The target is a bacterial transcriptional effector binding domain protein, or possibly one domain of it: MNITEQPERTLIGIECRASNDNPQAIGAIWQRFMAEQLAAQIPNRSDGNLIAIYCDYDGDHTEPYTFFLGCTVNDASDLPSEFTIRTLPAGRYVRCHAAGEMPAALVTAWRDIWTSDLDRAYDSDFEIHDPTSPQAVDIFVGVA

The starting binder is a nanobody: EVQLVESGGGLVQAGGSLRLSCVASGIDFGLYFMAWYRQPPGNERDWVATILMSDTYYADSVKGRFTVSRDNAKNTLYLQMNSLEPEDTATYYCWDFLRSIWGQGTLVTVSS

Structure prediction before any mutation:
Amino acid sequence: MNITEQPERTLIGIECRASNDNPQAIGAIWQRFMAEQLAAQIPNRSDGNLIAIYCDYDGDHTEPYTFFLGCTVNDASDLPSEFTIRTLPAGRYVRCHAAGEMPAALVTAWRDIWTSDLDRAYDSDFEIHDPTSPQAVDIFVGVA
Amino acid sequence: EVQLVESGGGLVQAGGSLRLSCVASGIDFGLYFMAWYRQPPGNERDWVATILMSDTYYADSVKGRFTVSRDNAKNTLYLQMNSLEPEDTATYYCWDFLRSIWGQGTLVTVSS
Repeated sequence: MNITEQPERTLIGIECRASNDNPQAIGAIWQRFMAEQLAAQIPNRSDGNLIAIYCDYDGDHTEPYTFFLGCTVNDASDLPSEFTIRTLPAGRYVRCHAAGEMPAALVTAWRDIWTSDLDRAYDSDFEIHDPTSPQAVDIFVGVA
Repeated sequence: EVQLVESGGGLVQAGGSLRLSCVASGIDFGLYFMAWYRQPPGNERDWVATILMSDTYYADSVKGRFTVSRDNAKNTLYLQMNSLEPEDTATYYCWDFLRSIWGQGTLVTVSS
């Protein structure tokens, strides 16, 4: 795990309320995003990556949050009605690299984050899913 | 019980073509985030190609020679391999990201 500066990102996607006790809501967002081919409907995508965001925390990792799945865009002016816009703030994040058999590697990485001494901001955390490296995910955890 | 089964491998001369298939059974939604990997004898598994919804991505070593495609009516992923080289010799595997499963593999041998 290492600290990195990240730029501000503007994203278009879909979201729901979720919790670590209710993983089905997250799975449903992934399935809908794929089955309705939502990435193809997002204008002005800046790359082929999918971004998962954990934000709007009610507290720490034991409390509800918003789960968002979408794509980074250069311009969010042409928003279809079913989508929302999210902004990931520029700043310092701790980067955790999860690689191996998915989803177990990703679950393990998050569990390590939950039990760590990281001074988490509980503002916005995100995952970068690169289609050229589907067995690996970069996790970025916001820090105070 | 979800399974992925690859087929279409075999022995082919350099410069030849093969089409691999990966048939999914026991699935309750289509094939949307799928990849092909290959494992050369005595080596690690290498990424070959990804299909993500309507987008496709290729490793530099196969770009222009290999094409990934999908037919969700048949629950099948394809890999068209043209201009085969001896370095393409490997066991080829399909991977389904959303279901987190591998197929059992199909062997491709390219002779000079």

Residues are numbered sequentially along each chain, not by an antibody scheme. The site on the target includes a helical stretch bearing Trp30 and Met34, the segment from Gln37 to Ala40, a loop carrying Arg45, and the surfaces around Met102 and Pro131. All structures and effects on binding here are computed predictions, not measurements. Each mutant is compared with the template, the best design up to that point.

The first mutant has tryptophan in place of Phe33 in CDR1 and glutamate in place of Met53 in CDR2, and it ranks better. The larger ring keeps the target's Met34 and trades Pro134 for Trp30 and Leu50. Where methionine only packed, glutamate hydrogen-bonds to the target backbone at Leu38, Ala39 and Ala40. Either edit could outweigh the loss of a hydrogen bond from the binder's Ser100, and both carry forward.

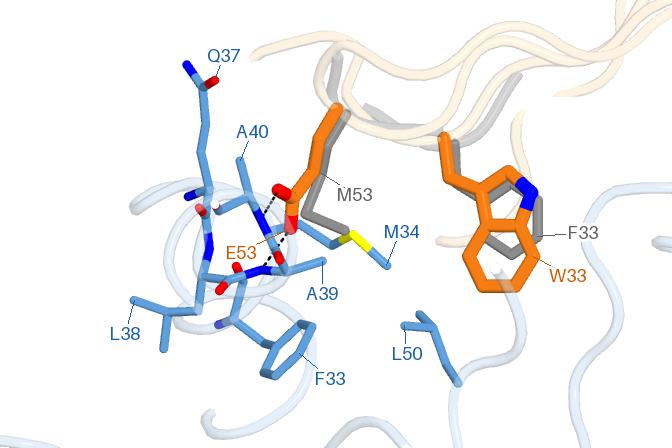
Trp33 and Glu53 (orange) replace the old side chains (gray) near the target's Met34, Gln37 to Ala40 and Leu50 (blue). Dashes in these pictures mark polar contacts in a single prediction; the text goes by what most predictions agree on, which may be fewer bonds.

With aspartate in place of Thr50 in CDR2 and valine in place of Leu98 in CDR3, the design ranks far worse and has no reliable pose. Thr50 hydrogen-bonded to the backbone of the target's Pro131, while Leu98 lay against Trp30 and Met34. A charge may be unwelcome at the first spot, or valine too short for the second.

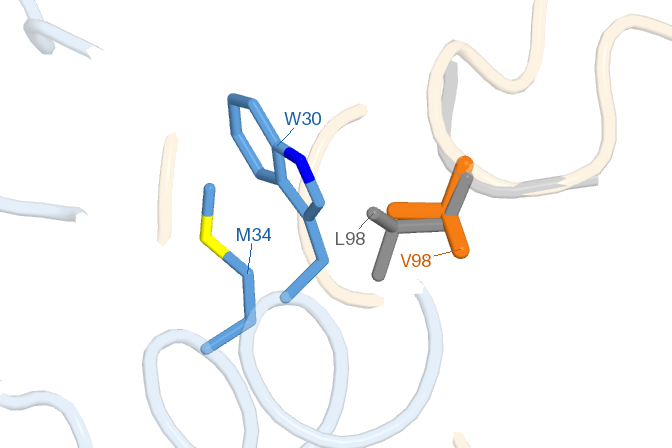
Valine in place of Leu98, overlaid on the template's pose, near the target's Trp30 and Met34.

Phenylalanine in place of Leu98, with isoleucine in place of Ser100, ranks far worse. No dependable complex emerges. Ser100 only grazes the target's Met102 and Pro103 in this template, and two bulkier side chains may crowd CDR3.

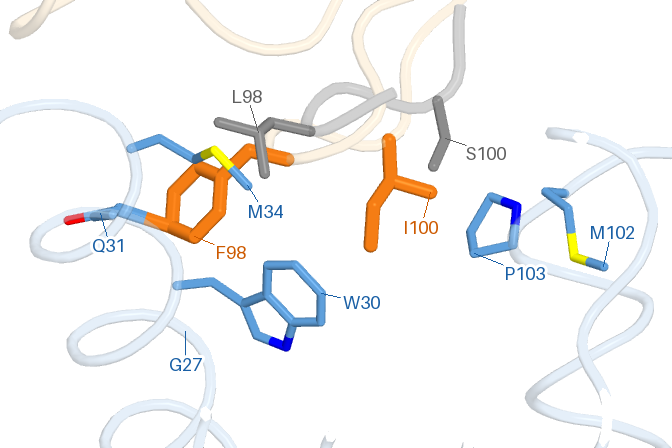
Phe98 and Ile100 with the target's Trp30, Met34, Met102 and Pro103.

Next come proline in place of Ala35 in CDR1 and histidine in place of Ser100, which rank far worse and leave the pose uncertain. Both original residues make only slight contact, so lost packing explains little. Proline may distort the nanobody's backbone, or histidine may lack room.

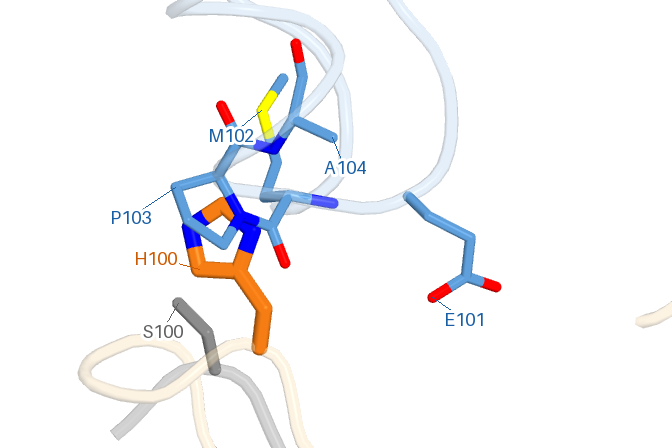
Histidine in place of Ser100, overlaid on the template's pose, near the target's Glu101 to Ala104.

Aspartate in place of Phe29 in CDR1, together with glutamine in place of Glu53, ranks better. Position 29 gives up most of its contact with the target's Gln31. Glutamine keeps glutamate's backbone hydrogen bonds, adds one to the target's Phe33 and packs against Met34, while the binder's Tyr32 now reaches Gln37. An amide can both donate and accept hydrogen bonds, which plausibly suits this backbone, although neither edit is tested alone. This mutant becomes the template.

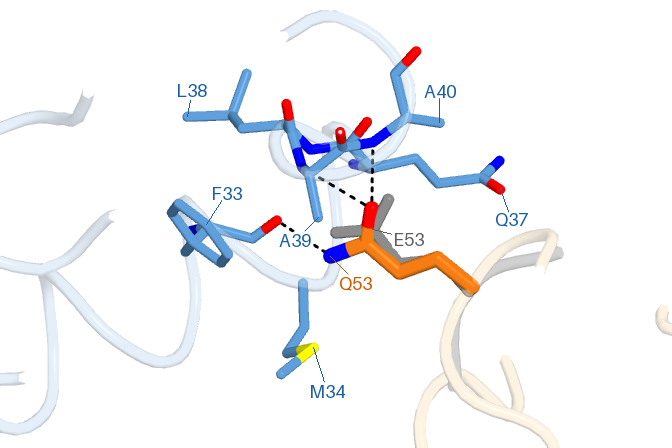
Glutamine in place of Glu53, with the target's Phe33, Met34 and Gln37 to Ala40.

A mutant with aspartate in place of Gln53 and phenylalanine in place of Tyr57 in CDR2 ranks worse. The shorter aspartate still bonds to the target's Ala39 and Ala40 but misses Phe33 and Leu38, and the binder's Trp33 leaves Trp30 for the surface around Pro131. Phe57 retains tyrosine's contacts, so position 53 is the likelier cause.

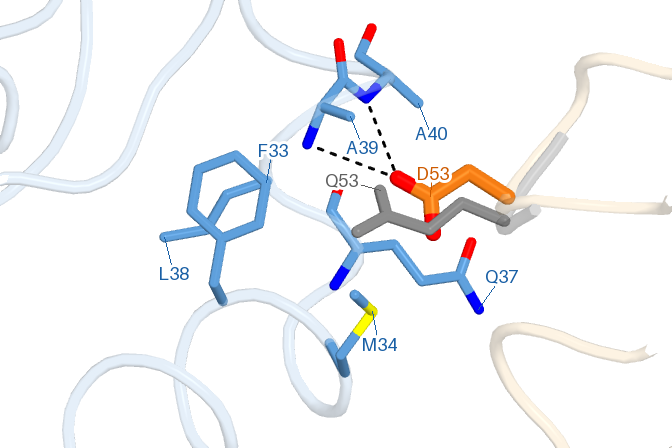
Aspartate in place of Gln53, with the target's Phe33, Met34 and Gln37 to Ala40.

Alanine in place of Thr50 and leucine in place of Phe97 in CDR3 together rank far worse, with no trustworthy pose. Alanine lacks the hydroxyl that bonded to the target's Pro131, and leucine removes a ring that rested on Trp30. Either loss could matter.

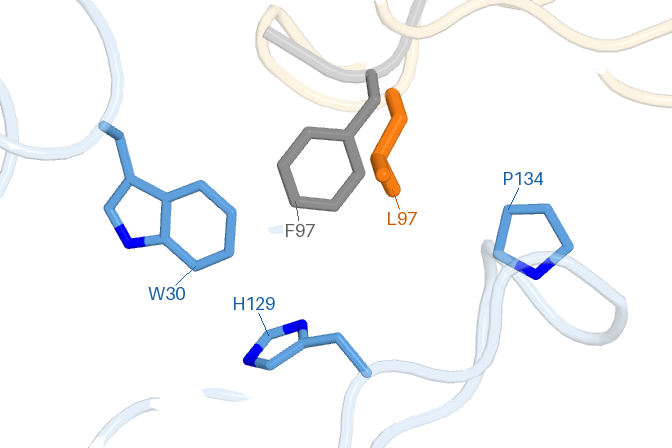
Leucine in place of Phe97, overlaid on the template's pose, near the target's Trp30, His129 and Pro134.

Given alanine in place of Leu52 in CDR2 and threonine in place of Ser100, the nanobody ranks worse. Leucine spanned the target's Met34, Leu50 and Pro131, whereas alanine just brushes Pro131, probably leaving that hydrophobic patch underfilled. Threonine packs against the target's Met102 and Pro103 but lacks the bond to the Met102 backbone that serine has regained in this template.

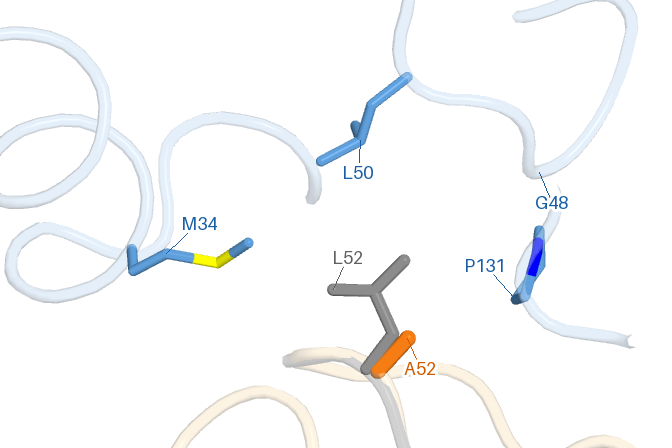
Alanine in place of Leu52, with the target's Met34, Leu50 and Pro131.

Leucine in place of Asp29, paired with valine in place of Asp55 in CDR2, ranks far worse. Leucine restores packing on the target's Gln31, but valine cannot keep the salt bridge to Arg45 and makes no lasting contact. The lost charge pair looks like the main cost.

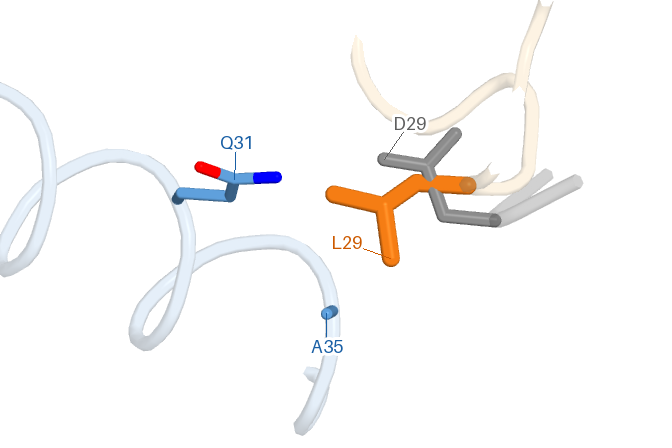
Leucine in place of Asp29, near the target's Gln31 and Ala35.

Another mutant has phenylalanine in place of Trp33 and arginine in place of Tyr57, and it ranks far worse. Its pose is unresolved. Phenylalanine was compatible with a defined pose in the starting design, so suspicion falls more on arginine, a flexible charge replacing a ring that lay on the target's Pro131 and Thr132.

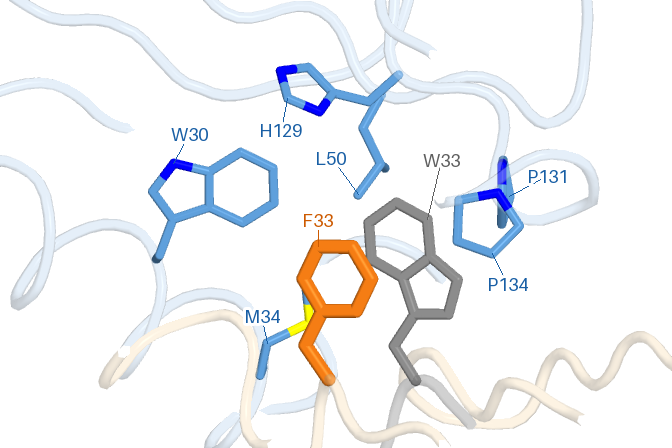
Phenylalanine in place of Trp33, with the target's Trp30, Met34, Leu50 and Pro131.

Serine in place of both Thr50 and Asp55 ranks far worse. The nanobody shifts: Ser50 bonds to the target's Gln31 instead of Pro131, and Ser55 offers no replacement for the salt bridge. Keeping a hydroxyl at position 50 is not enough to hold the pose in this pairing.

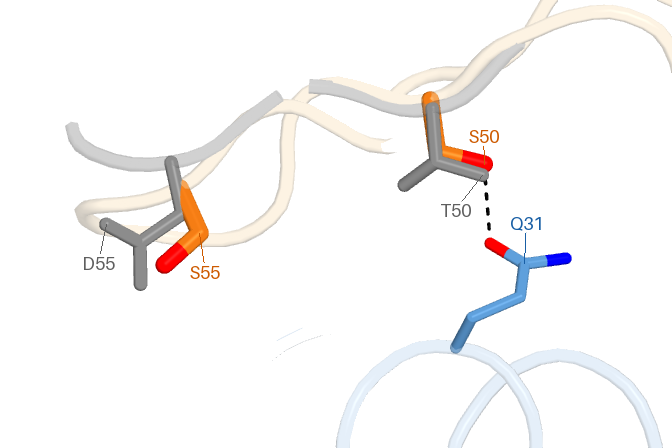
Ser50 and Ser55 with the target's Gln31, the old binder overlaid on the new pose.

With leucine in place of Tyr32 in CDR1 and serine in place of Gln53, the mutant ranks far worse and cannot be placed reliably. Tyrosine covered the target's Met34, Ala35 and Gln37, and serine is probably too short to reproduce glutamine's hydrogen bonds. Both edits thus reduce the side chains facing the same stretch.

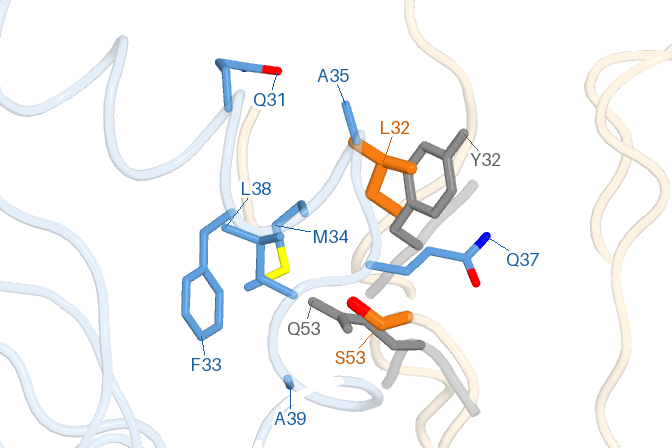
Leu32 and Ser53 with the target's Phe33, Met34, Ala35 and Gln37 to Ala39.

Tyrosine in place of Gln53, alongside phenylalanine in place of Tyr57, ranks far worse. Tyr53 bonds to the target backbone at Phe33 and Met34 but abandons Leu38 through Ala40, and the binder's Leu98 loses Trp30. Phe57 again keeps its packing, which points to position 53, though the missing hydroxyl at 57 may contribute.

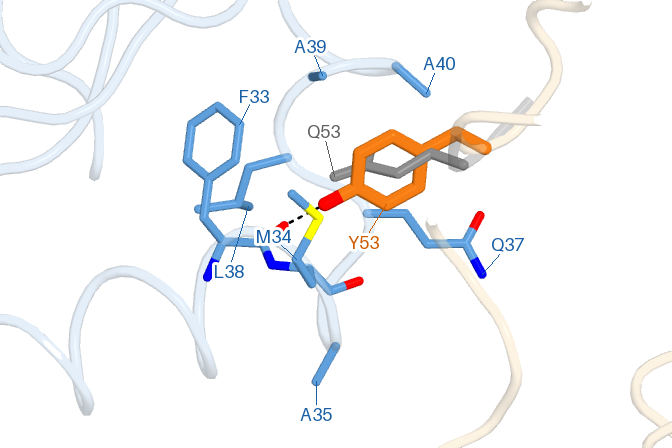
Tyrosine in place of Gln53, with the target's Phe33 to Ala35 and Gln37 to Ala40.

The combination of phenylalanine in place of Tyr32 and histidine in place of Asp55 ranks far worse. Phenylalanine keeps the target's Met34 and Ala35 but loses Gln37, and histidine hardly reaches Arg45. As with valine and serine, removing the negative charge at 55 accompanies a large drop.

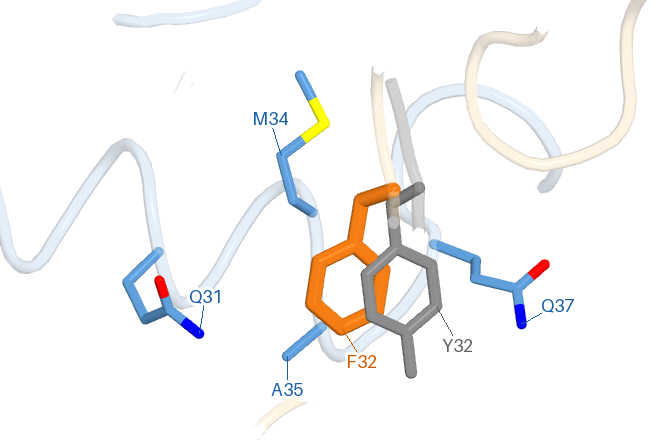
Phenylalanine in place of Tyr32, with the target's Met34, Ala35 and Gln37.

Valine in place of Leu52 and isoleucine in place of Phe97 leave the ranking about level. Valine holds only the target's Met34, while isoleucine lies on Pro134 instead of Trp30. These branched hydrophobic residues seem tolerated together, but the template stays.

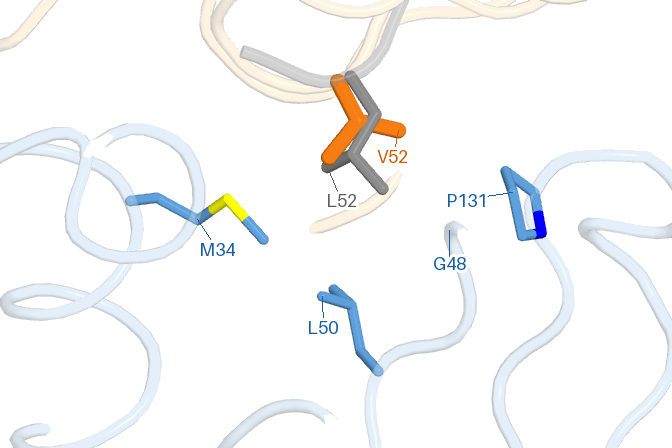
Valine in place of Leu52, with the target's Met34, Leu50 and Pro131.

Histidine in place of Leu52, with threonine in place of Ser100, ranks far worse and yields no credible pose. Thr100 allowed a pose when paired with Ala52, so the likelier problem is a polar ring on the target's hydrophobic patch at Met34 and Leu50.

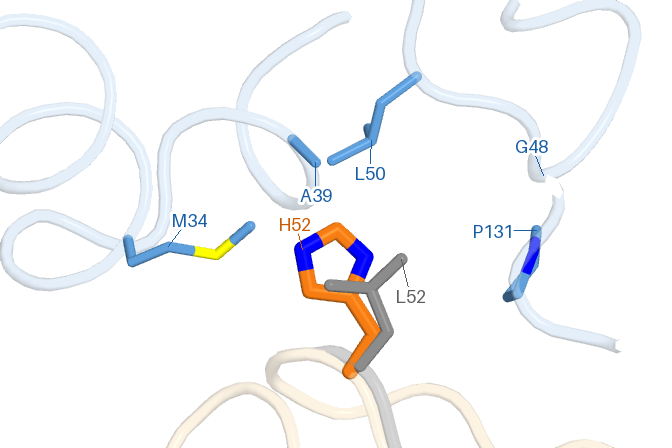
Histidine in place of Leu52, overlaid on the template's pose, near the target's Met34, Leu50 and Pro131.

The best design carries Asp29, Trp33 and Gln53, and it ranks far better than the start, with a confidently predicted interface: EVQLVESGGGLVQAGGSLRLSCVASGIDDGLYWMAWYRQPPGNERDWVATILQSDTYYADSVKGRFTVSRDNAKNTLYLQMNSLEPEDTATYYCWDFLRSIWGQGTLVTVSS

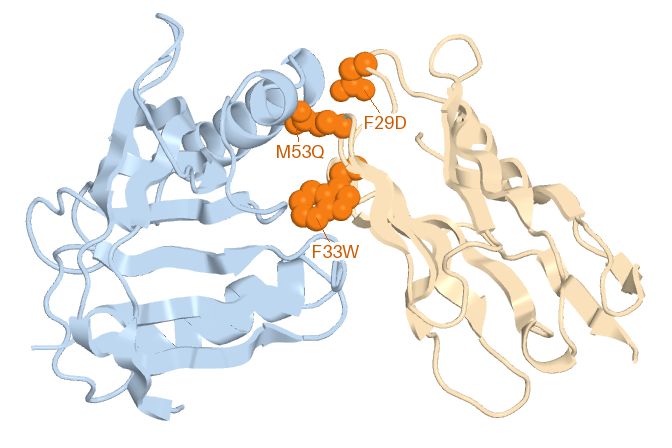
The final complex, with the target in pale blue, the binder in pale orange and the changed side chains as orange spheres.

For this target, the predictions favor a hydrophobic center with precise polar contacts around it, though paired edits make individual roles uncertain. The binder's Tyr32, Trp33, Leu52, Phe97 and Leu98 cover the target's Trp30, Met34 and their neighbors, with some latitude for branched residues at 52 and 97. Around them, the preferred binder residues are glutamine at 53 for the target backbone between Phe33 and Ala40, aspartate at 55 for Arg45, threonine at 50 and tyrosine at 57 for Pro131, and a small serine at 100 for Met102. Framework Tyr37, Trp47 and Trp102, never varied, meet the target between Thr132 and Gln135. The predictions argue against removing the charge at 55, putting a short or aromatic residue at 53, using alanine or histidine at 52, placing arginine at 57, or enlarging position 100.